Designing an antibody against a thioesterase domain-containing protein

A protein surface that mixes exposed hydrophobic side chains with lysines and arginines poses a chemical problem: a binder must displace water from groups of very different character. The target here, a thioesterase domain-containing protein from Alphaproteobacteria, offers such a site, built mostly from strands.

Target sequence: MKLGEFTLPISISFGHCDPAAIVFYPNYFRWFDRCFHTFLAERAGGHKAICAQLGAKGIGLIDVKANFPSPAVEGDEMSLVLSIEKWSDKTLTLGYEGKVGDRVVVSGSEIRGLFIQKDGRMRAGEMAPLRALLDPLP

Starting antibody Fv: VH: QVQLQESGAGLVKPSETLSLTCGVAGGSIGEHIYSWIRQPPGKGLEWIGEIFYDGTTNYNPSLKSRVTISVDTSKSQFSLKLSSVTAADTAVYYCARGDLLNGEVFYLLYWGQGTLVTVSS VL: DIQMTQSPSILSASVGDRVTITCRASQSVSKYLAWYQQKPGKAPTLVIYDASNLQSGVPSRFSGTESGTEFTLTISSLQPDDFATYYCQQVKSAPLTFGQGTKLEIK

The two are predicted to dock like this:
């Protein structure tokens, strides 16, 4: 298991699907978010604890995009892989790939910021302290 | 592409409440700063206030007692209420979304077209 | 509150001229300053952010500089499309005050 990679298994149920009997696409974005928060819990004690430690209001979403190469249906077992793709001074870029068997049903990315309050305003904080928690150097 | 559009009554009577809604298209209400700015006819820009997605607000102190900004994530909208208006509140009202632009602070990148609100008897 | 004092209020110039607009902050705003262009009947558009960074899609003839609490917007060779009103705004701390504006007019 790579330090900068995490897998969340997702069982797709009837309630995740739209009238066409395929996954209603907003659920993929909910699963990205759940995958990230589960990753935070596994690696560094979870979003709340990390934010308290770093003096942050949140590790929030700046931008997200996704492609849906093939549909997923009720009863499918999706393996959702989160990868840390890039650290910049103020942002974290995450990649996502969801597979049912060998079939890719979703791919996407998120850009996240560490939001702190400074001078009475919300700002993007430095990523280095977060990186030390999630993706430490050997 | 993100697009913003103001809506609401263009005429408000003195002492009543000015109420505007900004619809956000081309994406959901996200973890950005959402702002209201106004411009009296022939005059400069005045920042009214902002809201972050978590409900945290900052208001211009000159307006703070009369201003409420709120967000409705289910409708991808944010709103302005300005109570007890006078003729001095006649202005074009803009909504805007602040983006980080690979920086540390939010800048007003996306603006609505603006809507004139006239306060008159 | 941080006051932003913009000068001149009106600037008359010809196509091809180099023009400079100045904005002074009453206290340090670090680099957290934006420049906007506004044409009549239209919303402002972002030209410069972080004092000197050119926004995507803005022509390279626009530039911004910072010296202490003084900020400048420069247009190196004025084009017909550049006649507009320009505003600075500090975004360091609330209230996010604007300068009073500079109307750039054709001579």
């Amino acid at each position: 298991m790579k330090l900068g990679e995490f897998t969340l298994p997702i069982s797709i149920s009837f309630g995740h699907c739209d009238p066409a009997a395929i996954v209603f696409y907003p659920n993929y974005f909910r699963w990205f978010d759940r995958c990230f928060h589960t990753f935070l819990a596994e690696r560094a004690g979870g979003h709340k604890a990390i934010c308290a430690q770093l003096g942050a209001k949140g590790i929030g979403l700046i931008d997200v995009k996704a492609n849906f190469p093939s549909p997923a249906v009720e009863g499918d077992e999706m393996s959702l892989v989160l990868s840390i793709e890039k650290w910049s001074d103020k942002t974290l870029t995450l990649g996502y790939e969801g597979k049912v068997g060998d079939r890719v049903v979703v791919s996407g990315s998120e850009i996240r910021g560490l939001f702190i309050q400074k001078d009475g305003r919300m700002r993007a904080g430095e990523m280095a302290p977060l990186r030390a928690l999630l993706d430490p150097l050997p | 592409q993100v697009q913003l559009q103001e809506s609401g009554a263009g005429l408000v009577k003195p002492s009543e409440t000015l109420s505007l809604t900004c619809g956000v298209a081309g994406g959901s209400i996200g973890e950005h700063i959402y702002s209201w700015i106004r411009q009296p006819p022939g005059k400069g820009l005045e920042w009214i206030g902002e809201i972050f997605y978590d409900g945290t607000t900052n208001y211009n102190p000159s307006l703070k007692s009369r201003v409420t900004i709120s967000v409705d994530t289910s409708k991808s909208q944010f709103s302005l209420k300005l109570s007890s208006v006078t003729a001095a509140d006649t202005a074009v009202y803009y909504c805007a979304r602040g983006d980080l632009l690979n920086g540390e602070v939010f800048y007003l990148l996306y603006w609505g077209q603006g809507t004139l609100v006239t306060v008159s008897s | 509150d941080i006051q932003m004092t913009q000068s001149p209020s009106i600037l008359s110039a010809s196509v091809g001229d180099r023009v400079t607009i100045t904005c002074r902050a009453s206290q340090s705003v670090s680099k957290y300053l934006a420049w906007y262009q506004q044409k009549p009947g239209k919303a402002p558009t972002l030209v410069i952010y972080d004092a000197s960074n050119l926004q995507s899609g803005v022509p390279s003839r626009f530039s911004g500089t910072e010296s202490g609490t003084e900020f400048t917007l420069t247009i190196s060779s004025l084009q017909p499309d550049d006649f507009a009103t320009y505003y600075c705004q500090q975004v360091k701390s609330a209230p996010l005050t604007f300068g009073q504006g500079t109307k750039l007019e054709i001579k």

Residues are numbered sequentially along each chain, without an antibody numbering scheme. Every structure and outcome below comes from computation, with nothing measured in a laboratory. Each mutant is made from the best design so far, the incumbent, and compared with it.

Heavy-chain Ile33 grazes target Arg121 and Met122, and heavy-chain Glu50 forms a salt bridge with that arginine. How does the Ile33Asp + Glu50Asn mutant bind compared with the incumbent?

Prediction: It is expected to bind far more weakly, and is discarded. No reliable pose emerges. Losing the salt bridge is a plausible cause, but the two replacements cannot be judged separately.

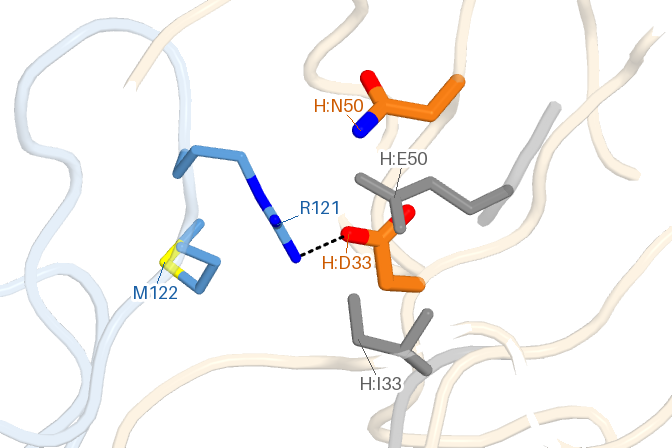
Heavy-chain Ile33Asp + Glu50Asn beside target Arg121 and Met122, with old side chains gray, new ones orange and target residues blue. Each close-up shows one of several predicted models, with close polar atoms joined by dashes; the description keeps to bonds found in a majority of the models.

Heavy-chain Glu104 lies against target Lys90, forms a salt bridge with it, and shares a backbone hydrogen bond with target Ala124. Does Glu104Leu make the binder stickier?

Prediction: No, it is modelled as less sticky, so glutamate stays. Its placement on the target is uncertain, but leucine cannot pair with a charged lysine, which may account for the loss.

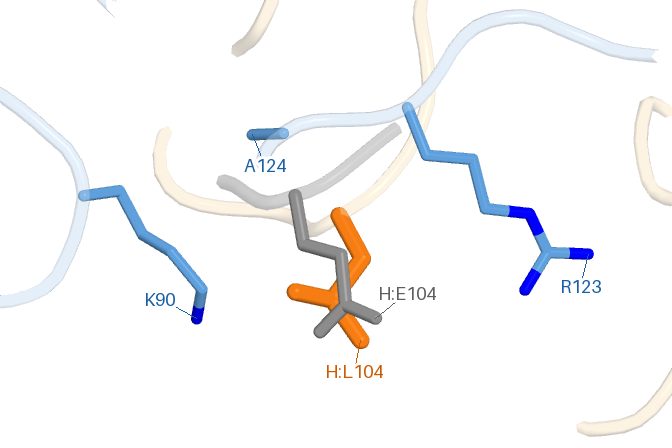
Heavy-chain Glu104Leu with target Lys90, Arg123 and Ala124.

Light-chain Ser93 makes only glancing contact with target Asp119 and Arg121. Does Ser93Asp reduce affinity?

Prediction: Yes, predicted affinity falls sharply, and serine is retained. The complex is too uncertain to show new contacts, though repulsion from target Asp119 is one possible explanation.

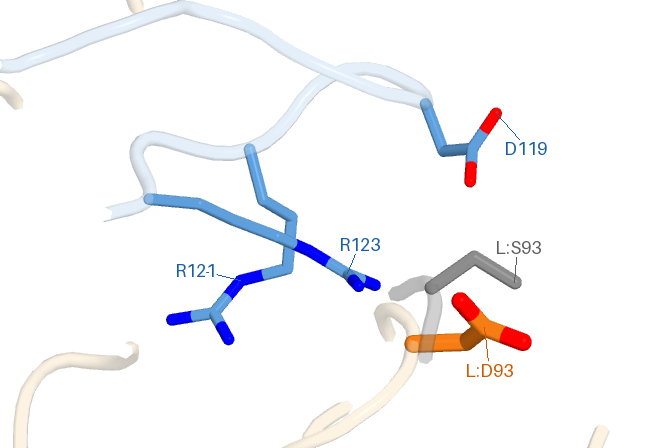
Light-chain Ser93Asp with target Asp119, Arg121 and Arg123.

Heavy-chain Phe52 rests on target Phe115 and Met122, while heavy-chain Glu104 pairs with target Lys90. Does Phe52Met + Glu104Leu favour binding or disfavour it?

Prediction: It strongly disfavours computed binding, gives no dependable pose, and is dropped. The loss exceeds that of Glu104Leu alone, suggesting that flexible methionine is a poor substitute for the flat ring, at least in this combination.

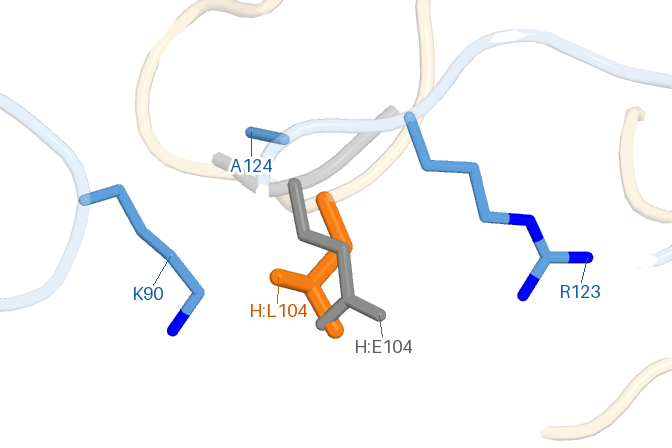
The heavy-chain Glu104Leu replacement with target Lys90, Arg123 and Ala124.

Heavy-chain Gly103, in CDR-H3, scarcely reaches target Lys90 and Ala124. In your opinion, does Gly103Phe push affinity up or down?

Prediction: Expected affinity goes up, and this mutant becomes the incumbent. The ring settles against target Ile62 and Thr91, probably burying surface that glycine leaves uncovered. Elsewhere, the backbones of heavy-chain Glu31 and Phe106 gain hydrogen bonds to target Leu61 and Arg121, respectively.

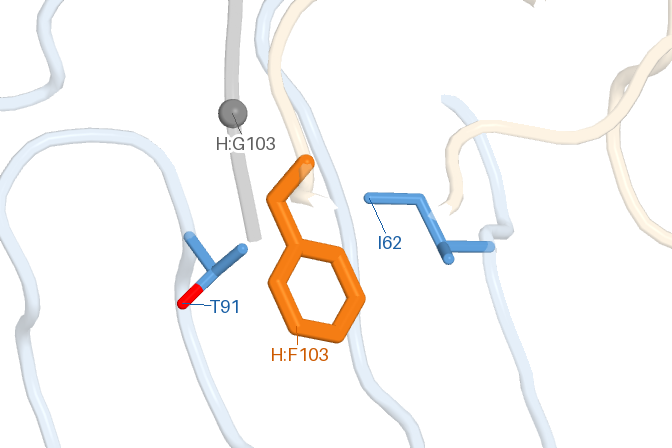
Heavy-chain Gly103Phe with target Ile62 and Thr91.

Heavy-chain Asp54, in CDR-H2, just brushes target Met122. What would you expect from Asp54Leu?

Prediction: Expect weaker binding, so the incumbent stands. Leucine only skims target Lys57, and the backbone hydrogen bond between heavy-chain Glu31 and target Leu61 disappears. A negative charge near that lysine may be useful even without a salt bridge.

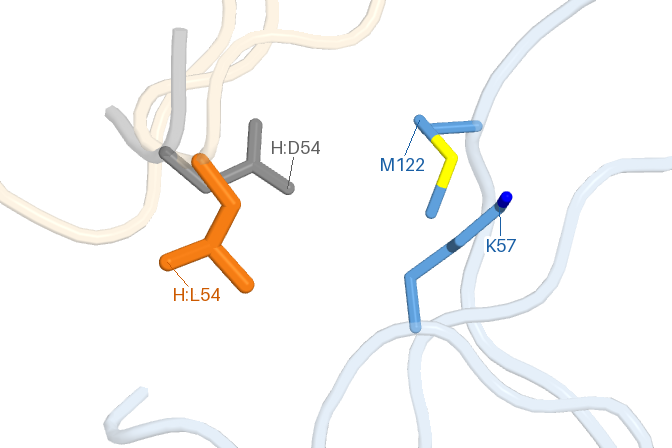
Heavy-chain Asp54Leu with target Lys57 and Met122.

Heavy-chain Glu31, in CDR-H1, lies against target Gly60, Leu61 and Phe115 and bonds backbone to backbone with the leucine. How does the Glu31Phe mutant compare with the incumbent?

Prediction: Its modelled binding is weaker, and it is set aside. The ring still meets target Gly60 and Phe115 but loses both the packing and the hydrogen bond with Leu61. Its bulk may keep the loop from sitting close to the strand.

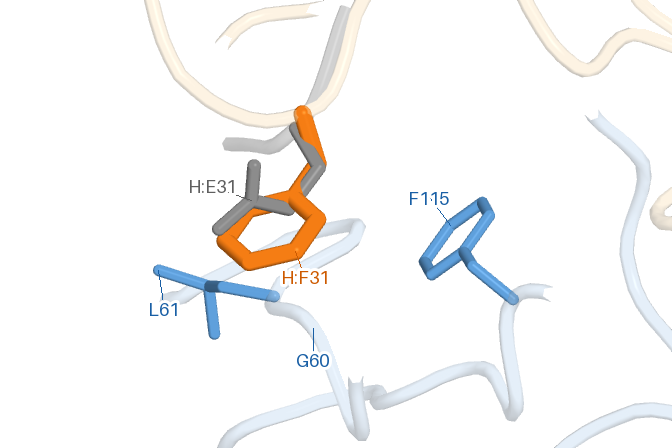
Heavy-chain Glu31Phe with target Gly60, Leu61 and Phe115.

Heavy-chain Asp54 still has only its faint contact with target Met122. Does Asp54Thr make the binder stickier?

Prediction: No, it is predicted to be less sticky, and aspartate remains. Threonine finds no lasting partner. Heavy-chain Ile33 gains packing against target Met122, but heavy-chain Glu31 again loses its backbone bond to target Leu61. Since polar and hydrophobic neutral residues both fare worse, the missing charge is a reasonable suspect.

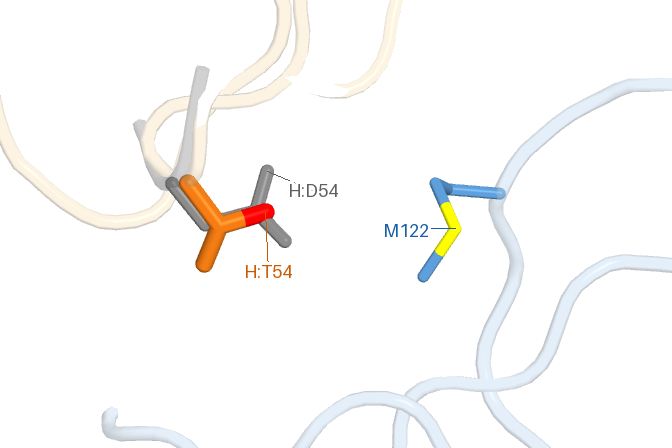
Heavy-chain Asp54Thr with target Met122.

In the present incumbent, heavy-chain Glu104 holds only its backbone hydrogen bond with target Ala124. Does Glu104Asp reduce affinity?

Prediction: No, computed affinity increases, and the replacement is carried forward. Aspartate keeps the backbone bond and forms salt bridges with target Lys90 and Arg123, so the shorter side chain seems to position its charge better. Heavy-chain Leu100 now rests on target Ala124. Light-chain Tyr32 gains packing and a hydrogen bond with target Arg123, while light-chain Lys92 loses its backbone bond to that arginine.

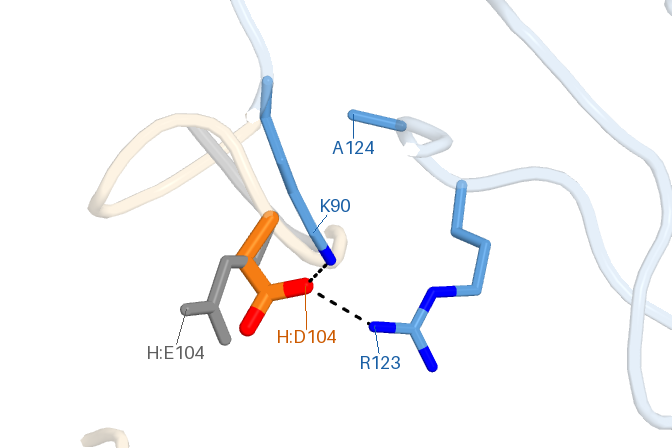
Heavy-chain Glu104Asp with target Lys90, Arg123 and Ala124.

Light-chain Val91, in CDR-L3, hydrogen-bonds through its backbone to target Arg121. Does Val91Asp favour binding or disfavour it?

Prediction: It disfavours predicted binding, so valine stays. Aspartate forms salt bridges with target Arg121 and Arg123, and its backbone bond moves to the latter. However, heavy-chain Asp104 loses its bridge to target Arg123, heavy-chain Leu100 its packing on target Phe115, and heavy-chain Phe106 its backbone bond to target Arg121. The new acid may be competing for arginines that already have partners.

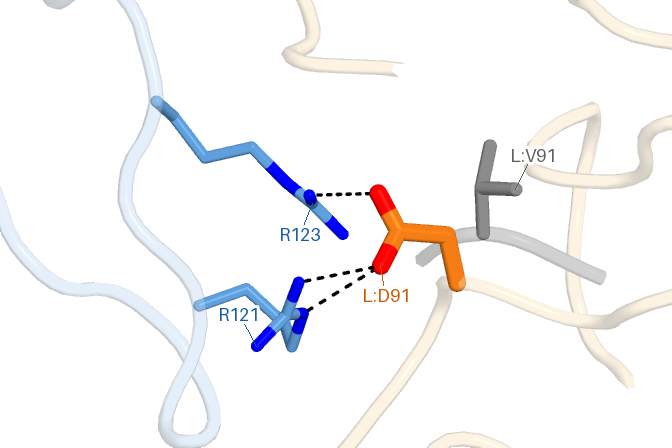
Light-chain Val91Asp with target Arg121 and Arg123.

Light-chain Val91 therefore keeps its backbone bond to target Arg121. Do you think Val91Tyr pushes affinity up or down?

Prediction: Modelled affinity goes far down, and the mutant is rejected. The backbone bond survives, but heavy-chain Asp104 loses its bridge to target Arg123, and light-chain Ala94 loses a backbone bond with target Asp119. The large ring probably disturbs its neighbours without adding a contact of its own.

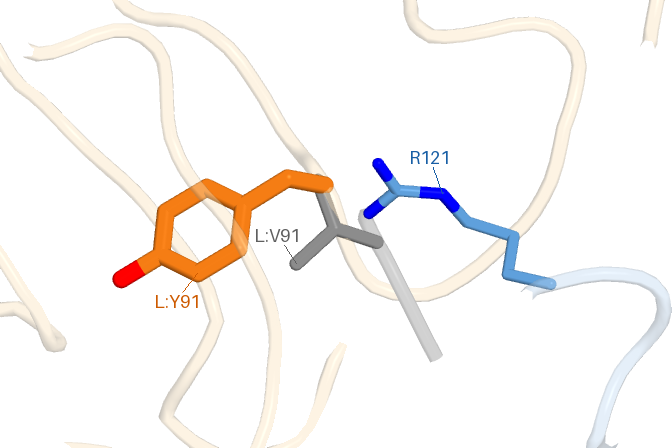
Light-chain Val91Tyr with target Arg121.

Heavy-chain Phe52 covers target Phe115 and Met122, and heavy-chain Asp54 lightly touches the methionine. What would you expect from Phe52Leu + Asp54Phe?

Prediction: Expect weaker binding, leaving the incumbent in place. Leucine retains contact with target Met122 but not Phe115, and the new phenylalanine hardly reaches target Lys57. Reduced packing, the lost charge or both could be responsible.

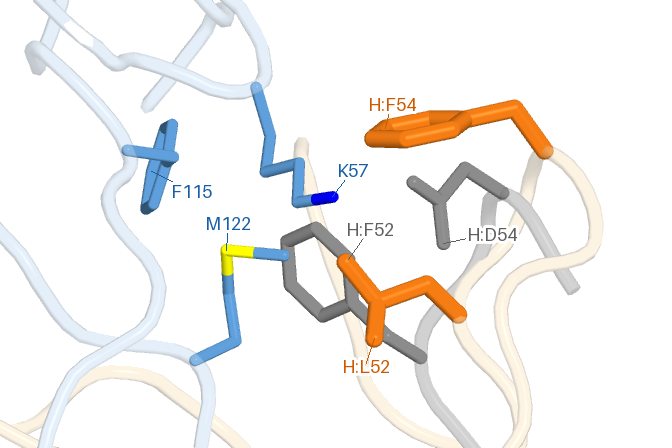
Heavy-chain Phe52Leu + Asp54Phe with target Lys57, Phe115 and Met122.

Heavy-chain Glu31 contacts target Gly60, Leu61 and Phe115, with both its backbone and side chain now hydrogen-bonded to the leucine's backbone. Heavy-chain Asp54 grazes target Met122. How does the Glu31Ser + Asp54Glu mutant bind by comparison?

Prediction: It is expected to bind more tightly and becomes the incumbent. Serine preserves the bonds to target Leu61 and the packing on Phe115, while the new glutamate lies against target Lys57. Heavy-chain Glu50 gains a hydrogen bond to the backbone of target Met122, heavy-chain Thr56 meets target Gln117, and heavy-chain Asn58 trades its hydrogen bond with target Gly120 for packing. A compact polar residue by the strand and a longer acid by the lysine could each help, but neither is tested alone.

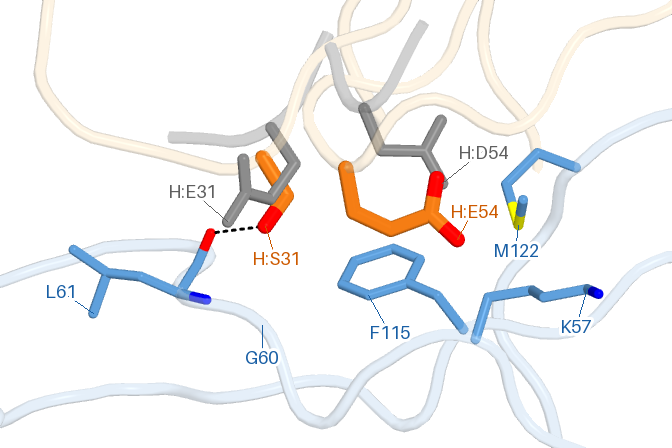
Heavy-chain Glu31Ser + Asp54Glu with target Lys57, Gly60, Leu61, Phe115 and Met122.

Heavy-chain Ile29, in CDR-H1, leans on target Leu61. Does Ile29Met make the binder stickier?

Prediction: No, it is computed to be about equally sticky, and isoleucine is kept. Methionine makes no persistent contact with the target, suggesting that this bit of packing contributes little.

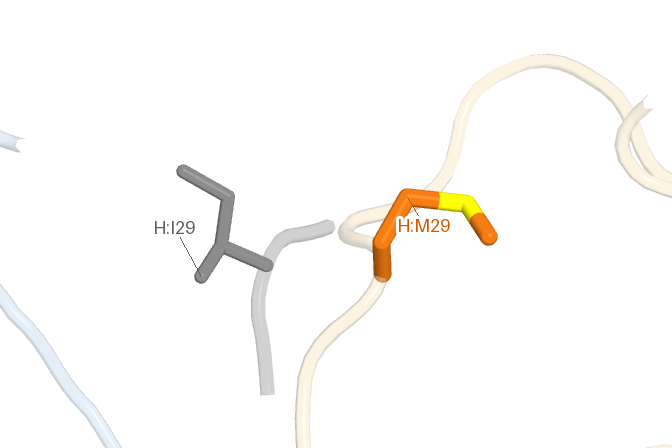
Heavy-chain Ile29Met, with the old binder laid onto the new pose and no target residue near enough to draw.

The best design overall carries heavy-chain Glu31Ser + Asp54Glu + Gly103Phe + Glu104Asp with an unchanged light chain, and its predicted binding is far better than that of the starting antibody.

Final sequence: VH: QVQLQESGAGLVKPSETLSLTCGVAGGSIGSHIYSWIRQPPGKGLEWIGEIFYEGTTNYNPSLKSRVTISVDTSKSQFSLKLSSVTAADTAVYYCARGDLLNFDVFYLLYWGQGTLVTVSS VL: DIQMTQSPSILSASVGDRVTITCRASQSVSKYLAWYQQKPGKAPTLVIYDASNLQSGVPSRFSGTESGTEFTLTISSLQPDDFATYYCQQVKSAPLTFGQGTKLEIK

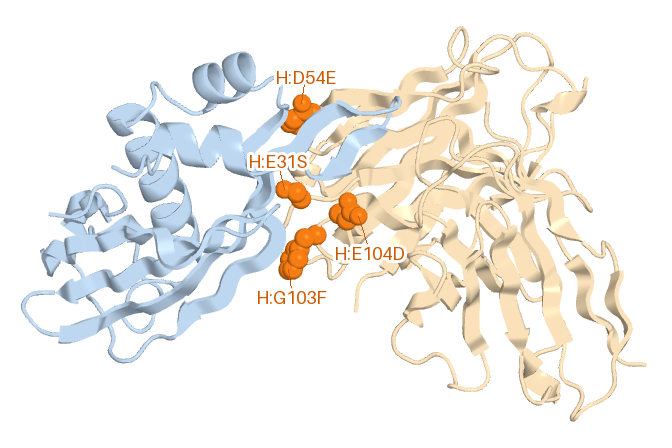
The whole final complex, with the target pale blue, the binder pale orange and side chains that differ from the start as orange spheres.

Against this target, the predictions favour hydrophobic cover for Ile62, Phe115 and Met122, supplied by aromatic rings at heavy-chain 52, 103 and 106 and leucine at heavy-chain 100. They also favour well-placed acids: heavy-chain Glu50 at target Arg121, a short aspartate at heavy-chain 104 bridging target Lys90 and Arg123, and probably an acid at heavy-chain 54 near target Lys57. Heavy-chain 31 appears to need a polar residue that preserves hydrogen bonding to the backbone of target Leu61, and light-chain 91 and 93 do best with their compact, neutral valine and serine.

The predictions argue against removing those heavy-chain acids, putting bulky rings at heavy-chain 31 or light-chain 91, or adding aspartate at light-chain 91 or 93. Even on a site rich in positive charge, a new salt bridge seems worthwhile only if it does not cost more in neighbouring contacts.